Designing a minibinder against a HypC/HybG/HupF family hydrogenase formation chaperone

The target, from an Acidimicrobiaceae bacterium: MCVSVLAKVLEVDGPVAWVDIAGQRRGYNALLFPEVTLGDRVLVHAGMVIQILDDNEAEEVEAAIKELQDIDKTWGQIDPVLESE

The starting binder: HEELKRGVREMKAELDREIAEVPMDPGKRQRLRIMLNYKFDLTMRRFDRVEAEAGSLSDAEVDRRFRATYNFFYDVYDALMHVVRREAAKAAQ

In silico complex, binder last:
């Protein structure tokens, strides 16, 4: 399975949801989710919005991402040799 | 290259069946069909373009473009199946 990306909707312009992904603005086809609106948190994959997350779902995904980010910040670049051996 | 086209056609057929069989809002079903047909047509036109240009490309480049085209549709298939499976989960509640 390819990984879906969490995004926050910044703007809806017709059939396009403009989202923030890690500080970058990207446009995604929202045909499957015409109800999408400003501030929604969505999953995007293959150039399209594939899910609008409810608060619980969004919090779970954001928490998991933050934990991964905290690992990277705290432990830095963990020695790949130790991980691959 | 015919095996890659066959794979795309099989993914299309599987999605067509799932979209028809899973209970869902008729508007969502129509949008899924529109998206699937559009992306499938785009994919098949890309295969045709690679074949049309093959005489001016190396064999390796033709293969790379065919595989890239297949991977594009595989990602579309994965995305659309995700949407369909969430509709199936809603229907089971």
């Amino acid at each position: 399975m390819c990984v879906s990306v969490l995004a926050k909707v910044l703007e809806v312009d017709g059939p396009v949801a403009w989202v923030d992904i890690a500080g970058q603005r990207r446009g995604y086809n929202a045909l499957l989710f015409p109800e999408v609106t400003l501030g929604d948190r969505v999953l995007v994959h293959a150039g399209m919005v594939i899910q609008i997350l409810d608060d619980n779902e969004a919090e779970e995904v954001e928490a998991a991402i933050k934990e991964l980010q905290d690992i990277d910040k705290t432990w830095g670049q963990i020695d790949p040799v130790l991980e691959s051996e | 290259h015919e095996e890659l086209k066959r794979g795309v056609r099989e993914m299309k057929a599987e999605l067509d069946r799932e979209i028809a069989e899973v209970p869902m809002d008729p508007g969502k079903r129509q949008r899924l069909r529109i998206m699937l047909n559009y992306k499938f047509d785009l994919t098949m036109r890309r295969f045709d373009r690679v074949e049309a240009e093959a005489g001016s490309l190396s064999d390796a480049e033709v293969d790379r473009r065919f595989r890239a085209t297949y991977n594009f549709f595989y990602d579309v298939y994965d995305a659309l199946m995700h949407v369909v499976r969430r509709e199936a989960a809603k229907a089971a509640q």

All structures and outcomes below are computed predictions, and none has been checked by experiment.

1. The first variant combines three binder mutations: Ile34 to Val in helix 2, and Val76 to Ala and Ala79 to Asn in helix 3. Ile34 grazes target Leu31, Val76 grazes target Ala46, and Ala79 rests against target His45 and Met48. Predicted affinity is much lower than for the starting design, which remains the incumbent. No reliable binding mode emerges, and this variant alone cannot show which mutation is responsible.

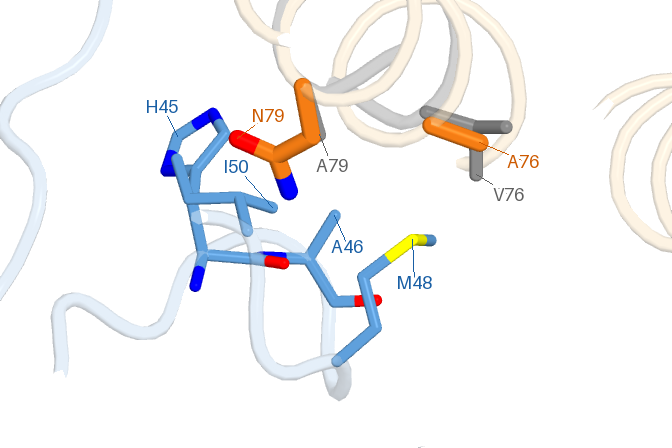
Ala79 to Asn and Val76 to Ala, overlaid on the earlier pose near target His45, Ala46, Met48 and Ile50, with old side chains gray, new ones orange and target residues blue. Here and below, any dashes link polar atoms that lie close in one sampled model; a bond that most other predictions lack is treated as absent in the text.

2. Leu80 to Ala shortens a helix 3 side chain that lightly touches target Leu32 and Met48. Computed binding goes down sharply, and the complex has no dependable pose. Light contacts hardly explain so large a loss, so the leucine may also support the binder's own helix packing.

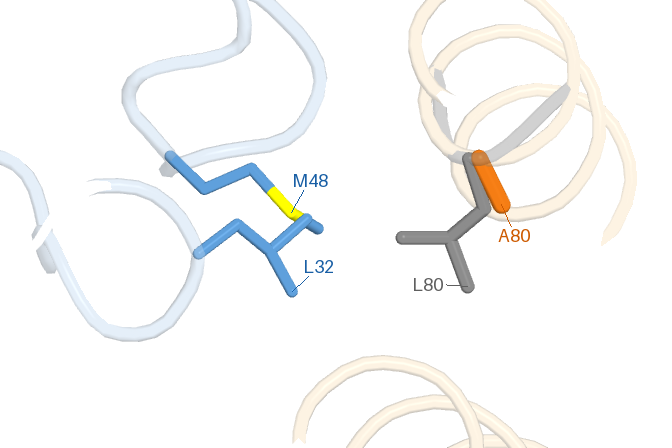
Leu80 to Ala, with target Leu32 and Met48.

3. In helix 2, the binder's Leu32 lies against the target's Leu32. The mutation Leu32 to Trp is inferior by the score, and the placement of the binder becomes uncertain. A broad, rigid indole probably fits poorly where two aliphatic side chains meet.

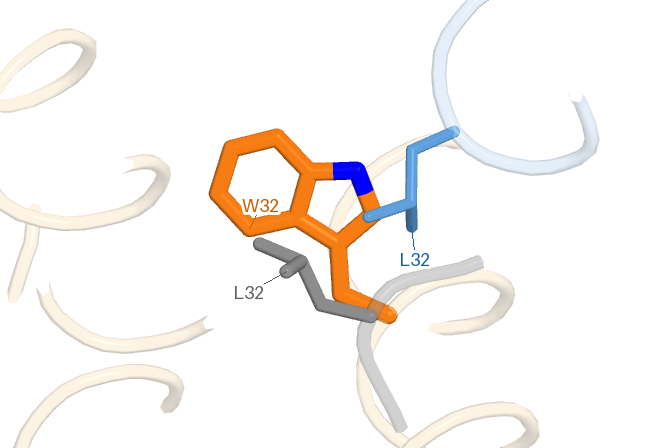
Binder Leu32 to Trp, superimposed on the earlier pose beside target Leu32.

4. Arg31 to Met removes the charge from a helix 2 residue that leans on target Leu31 and Pro34. Predicted affinity is far lower, with no clear docking arrangement. Methionine offers a long nonpolar chain but cannot donate side-chain hydrogen bonds, which suggests that arginine's polar tip matters along this target loop.

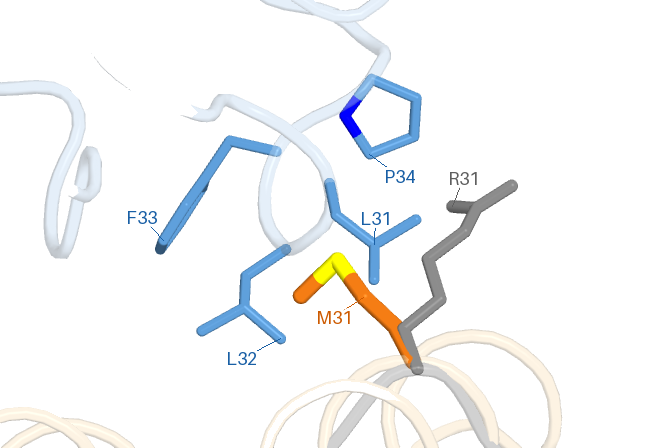
Arg31 to Met, overlaid on the earlier pose along target Leu31, Leu32, Phe33 and Pro34.

5. Met35, also in helix 2, nestles among target Leu31, Leu32 and Met48. With Met35 to Lys, computed binding drops steeply and the pose is unresolved. The likely cost is that of stripping water from a charged amine to place it in a hydrophobic patch.

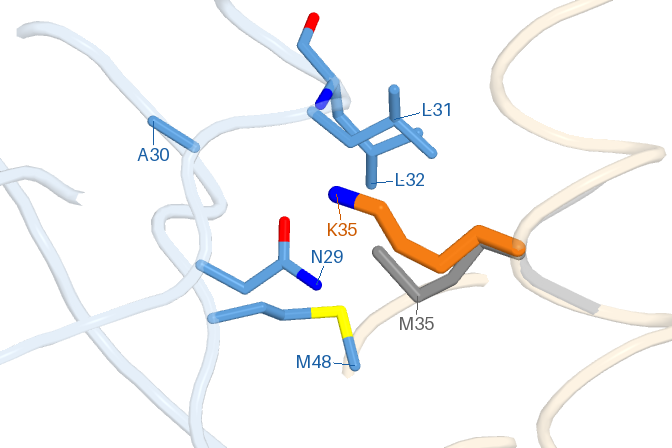
Met35 to Lys, set on the earlier pose near target Asn29, Leu31, Leu32 and Met48.

6. Leu80 to Glu puts an acid in place of the leucine that brushes target Leu32 and Met48. Predicted affinity is lower, though the loss is milder than with alanine, and again no trustworthy pose is found. Both results fit a need for nonpolar bulk, a little of which glutamate's methylene groups may supply.

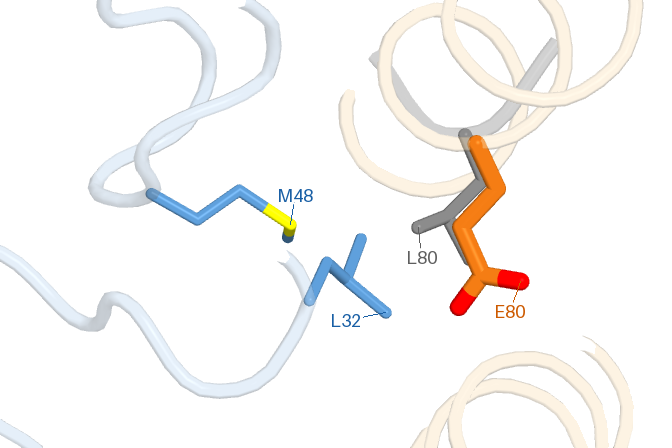
Leu80 to Glu, with target Leu32 and Met48.

7. Ala79 to Asn now appears alone, replacing the methyl group that meets target His45 and Met48. The variant is greatly inferior by the score and has no well-defined binding mode. Helix 3 probably passes too close to the target here to admit an amide. This mutation could account for the first variant's loss, leaving the effects of its two companions unknown.

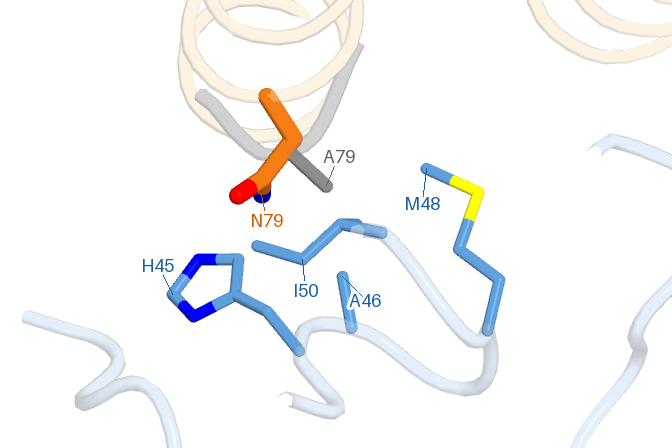
Ala79 to Asn, with target His45, Ala46, Met48 and Ile50.

8. Val76 to Phe enlarges the residue that skims target Ala46. Computed binding is essentially unchanged, so the starting design stays. The ring settles against target Met48, while binder Tyr74 gains contact with target Met1 and binder Val83 with target Leu32. Binder Met35, however, loses target Leu31, so the gains and the loss may cancel.

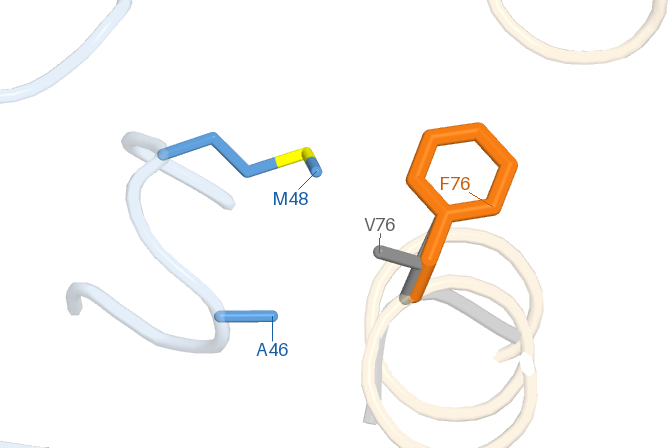
Val76 to Phe, with target Ala46 and Met48.

9. Val76 to Ser puts a small polar residue at the same spot beside target Ala46. Predicted affinity is much higher, and this variant becomes the incumbent. Serine itself makes only glancing contact with target Ala46 and Met48, but binder Lys39 now lies against Met48 and forms a hydrogen bond with the Ala46 backbone. A plausible reading is that serine leaves room, and a more polar setting, for the lysine to reach the target, which neither valine nor phenylalanine provides.

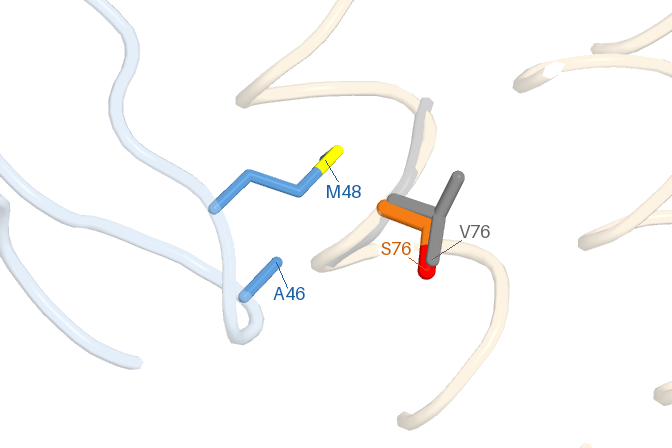
Val76 to Ser, with target Ala46 and Met48.

10. His82 in helix 3 sits against target Ile50 and forms a hydrogen bond with target Gln51. On mutating His82 to Leu, computed binding goes down, and the histidine is retained. Leucine only brushes target Ser4, His45 and Ile50. It seems to give up the hydrogen bond without offering firm packing in return.

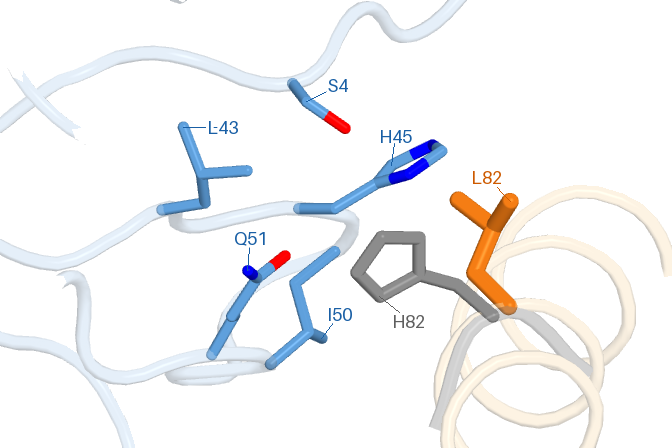
His82 to Leu, with target Ser4, His45, Ile50 and Gln51.

11. Glu18 to Gln neutralizes a helix 1 residue that has no persistent contact with the target. The score is about level with the incumbent's, and the mutation is not kept. Glutamine also stays clear of the target, consistent with this position having little role in recognition.

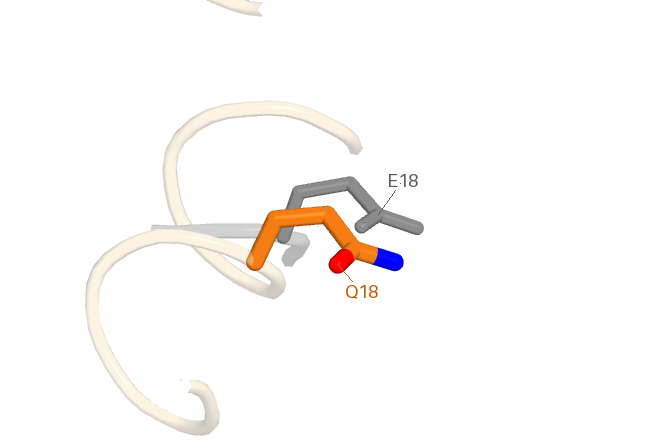
Glu18 to Gln, with no target residue near enough to be drawn.

12. Tyr38 to Glu replaces an aromatic residue in helix 2 that likewise makes no steady target contact. Predicted affinity is higher, and Glu38 joins Ser76 in the incumbent. The glutamate forms no lasting contact either, so the interface does not explain the gain. An effect on the binder's own helix or surface charge is possible.

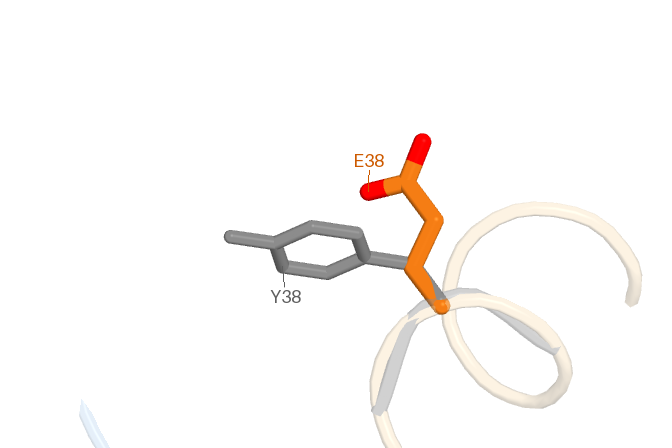
Tyr38 to Glu, with no target residue within drawing range.

13. This variant brings together Lys28 to Met in helix 2 with Ala79 to Gly and His82 to Met in helix 3. In the incumbent, Lys28 forms a hydrogen bond with the backbone of target Leu32, Ala79 meets target His45, and His82 engages target Ile50 and Gln51. The combination is superior by the score, and all three mutations are carried forward. Met28 lies against target Phe33, Gly79 lightly touches target His45, Met48 and Ile50, and Met82 keeps the Ile50 contact without the Gln51 hydrogen bond. Binder Arg31 now rests on target Leu32 and bonds to its backbone, binder Met35 reaches target Asn29, and binder Val83 loses target Phe33. Glycine may ease a tight approach, and flexible methionine may fit Ile50 better than leucine does, but no single mutation can be credited.

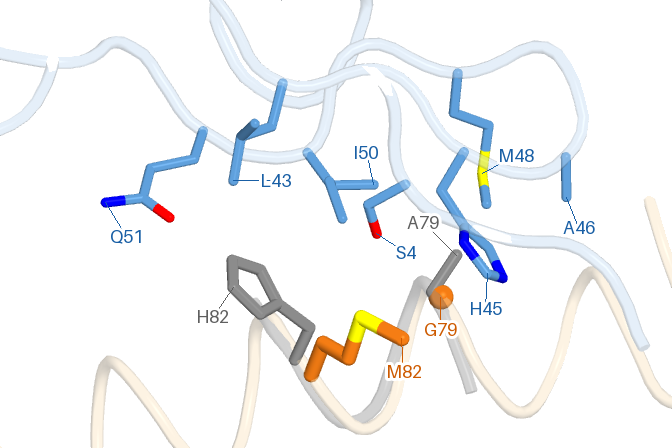
His82 to Met and Ala79 to Gly, with target His45, Ala46, Met48, Ile50 and Gln51.

14. Met35 to His alters a side chain that now spans target Asn29, Leu31, Leu32 and Met48. Computed binding falls a long way. Histidine holds only the two leucines, while binder Ile34 loses target Leu31 and binder Lys39 loses target Met48. Together with the lysine result, this suggests that the site needs a side chain that is both flexible and nonpolar.

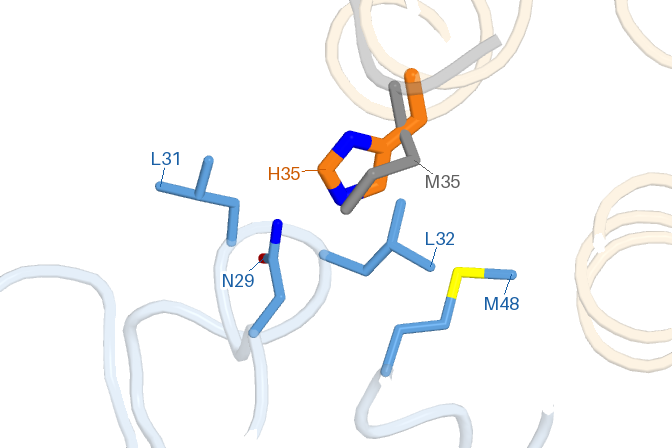
Met35 to His, with target Asn29, Leu31, Leu32 and Met48.

15. Asp78 to Glu lengthens a helix 3 acid that, in the incumbent, just reaches target Cys2 and His45. Predicted affinity is much the same, and aspartate stays. Glutamate adds only a faint contact with target Met1, so the extra methylene apparently finds little to grip.

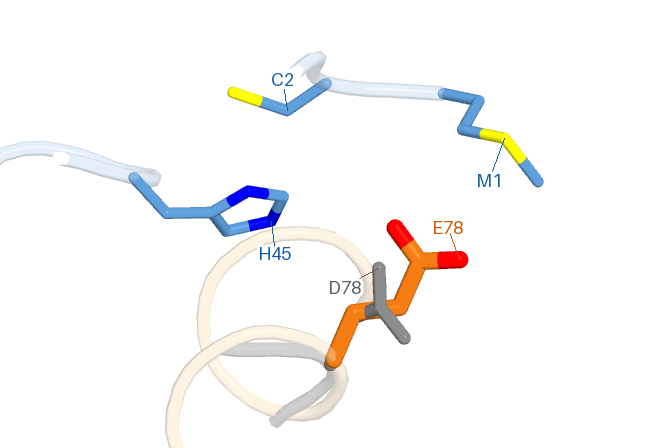
Asp78 to Glu, with target Met1, Cys2 and His45.

16. Asp75 in helix 3 lies against target Cys2 and forms a hydrogen bond with that residue's backbone, while its own backbone bonds to target His45. The mutation Asp75 to Met is far inferior by the score. Methionine preserves the Cys2 packing and the His45 bond but loses the bond to the Cys2 backbone. The carboxylate therefore appears to anchor the target's N-terminal segment in a way that nonpolar contact cannot.

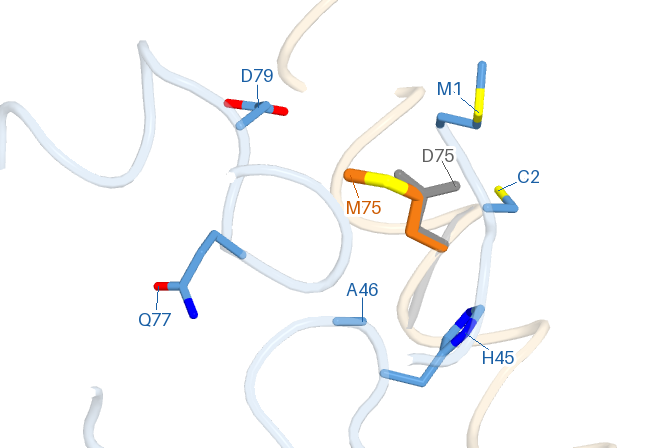
Asp75 to Met, with the old binder overlaid on the new pose near target Met1, Cys2, His45 and Ala46.

17. Here Arg31 to Asp and Lys39 to Val in helix 2 accompany Tyr74 to Met in helix 3. Arg31 forms hydrogen bonds with the backbone of target Leu31 and Leu32 and rests on target Leu32 and Pro34. Lys39 lies against target Met48, and Tyr74 grazes target Met1. Computed binding goes down heavily, no credible pose remains, and the incumbent stands. The effects cannot be separated, but losing Arg31 is a likely contributor, since aspartate is short, cannot donate to backbone carbonyls, and occupies a position where methionine also fares badly.

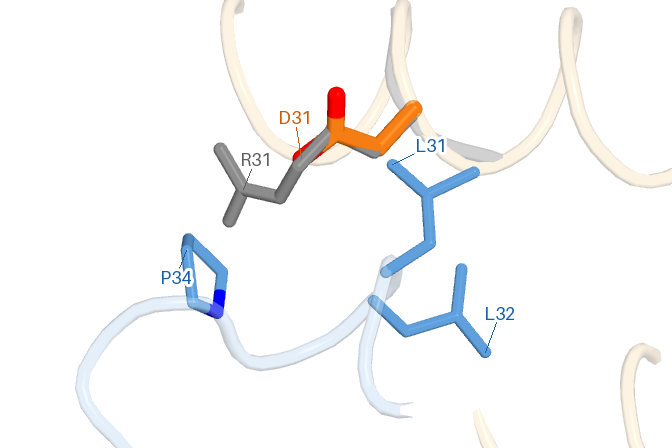
Arg31 to Asp, overlaid on the earlier pose beside target Leu31, Leu32 and Pro34.

The best design overall is variant 13, which carries Lys28 to Met, Tyr38 to Glu, Val76 to Ser, Ala79 to Gly and His82 to Met. Its predicted affinity is much higher than that of the starting binder, and its interface is modelled with confidence.

Its sequence: HEELKRGVREMKAELDREIAEVPMDPGMRQRLRIMLNEKFDLTMRRFDRVEAEAGSLSDAEVDRRFRATYNFFYDSYDGLMMVVRREAAKAAQ

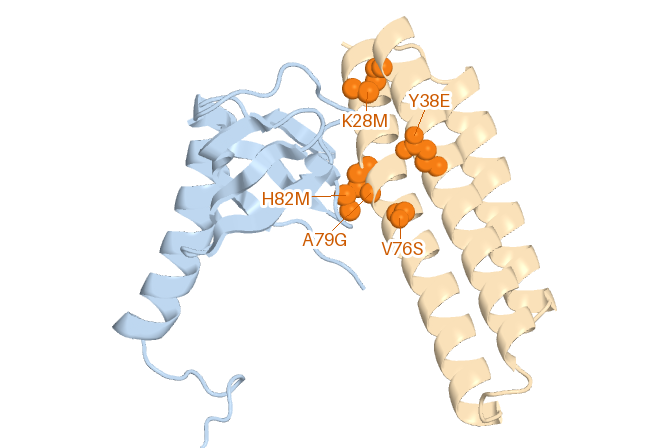
The final complex, with the target pale blue, the binder pale orange and side chains that differ from the start as orange spheres.

Against this target, the predictions favor a nonpolar center with polar anchors at its edges. Binder Met35, Leu32, Ile34 and Leu80 cover the patch formed by target Leu31, Leu32 and Met48, with Lys39 also lying against Met48. Binder Met28 meets target Phe33, and Met82 and Val83 cover target Ile50. At the edges, the favored binder residues are Arg31, bonding to the backbone of target Leu31 and Leu32, and Asp75, bonding to that of target Cys2. Binder Arg86 forms a salt bridge with target Glu57, though no variant tests it.

Near target His45 and Ala46, the predictions favor small binder residues: serine at 76 and alanine or glycine at 79, the glycine being tested only in combination. Glutamate at 38 is favored for reasons the contacts do not reveal. The changes to avoid are polar or charged residues at 35 and 80, alanine at 80, tryptophan at 32, asparagine at 79, leucine at 82, and nonpolar replacements for the anchors at 31 and 75.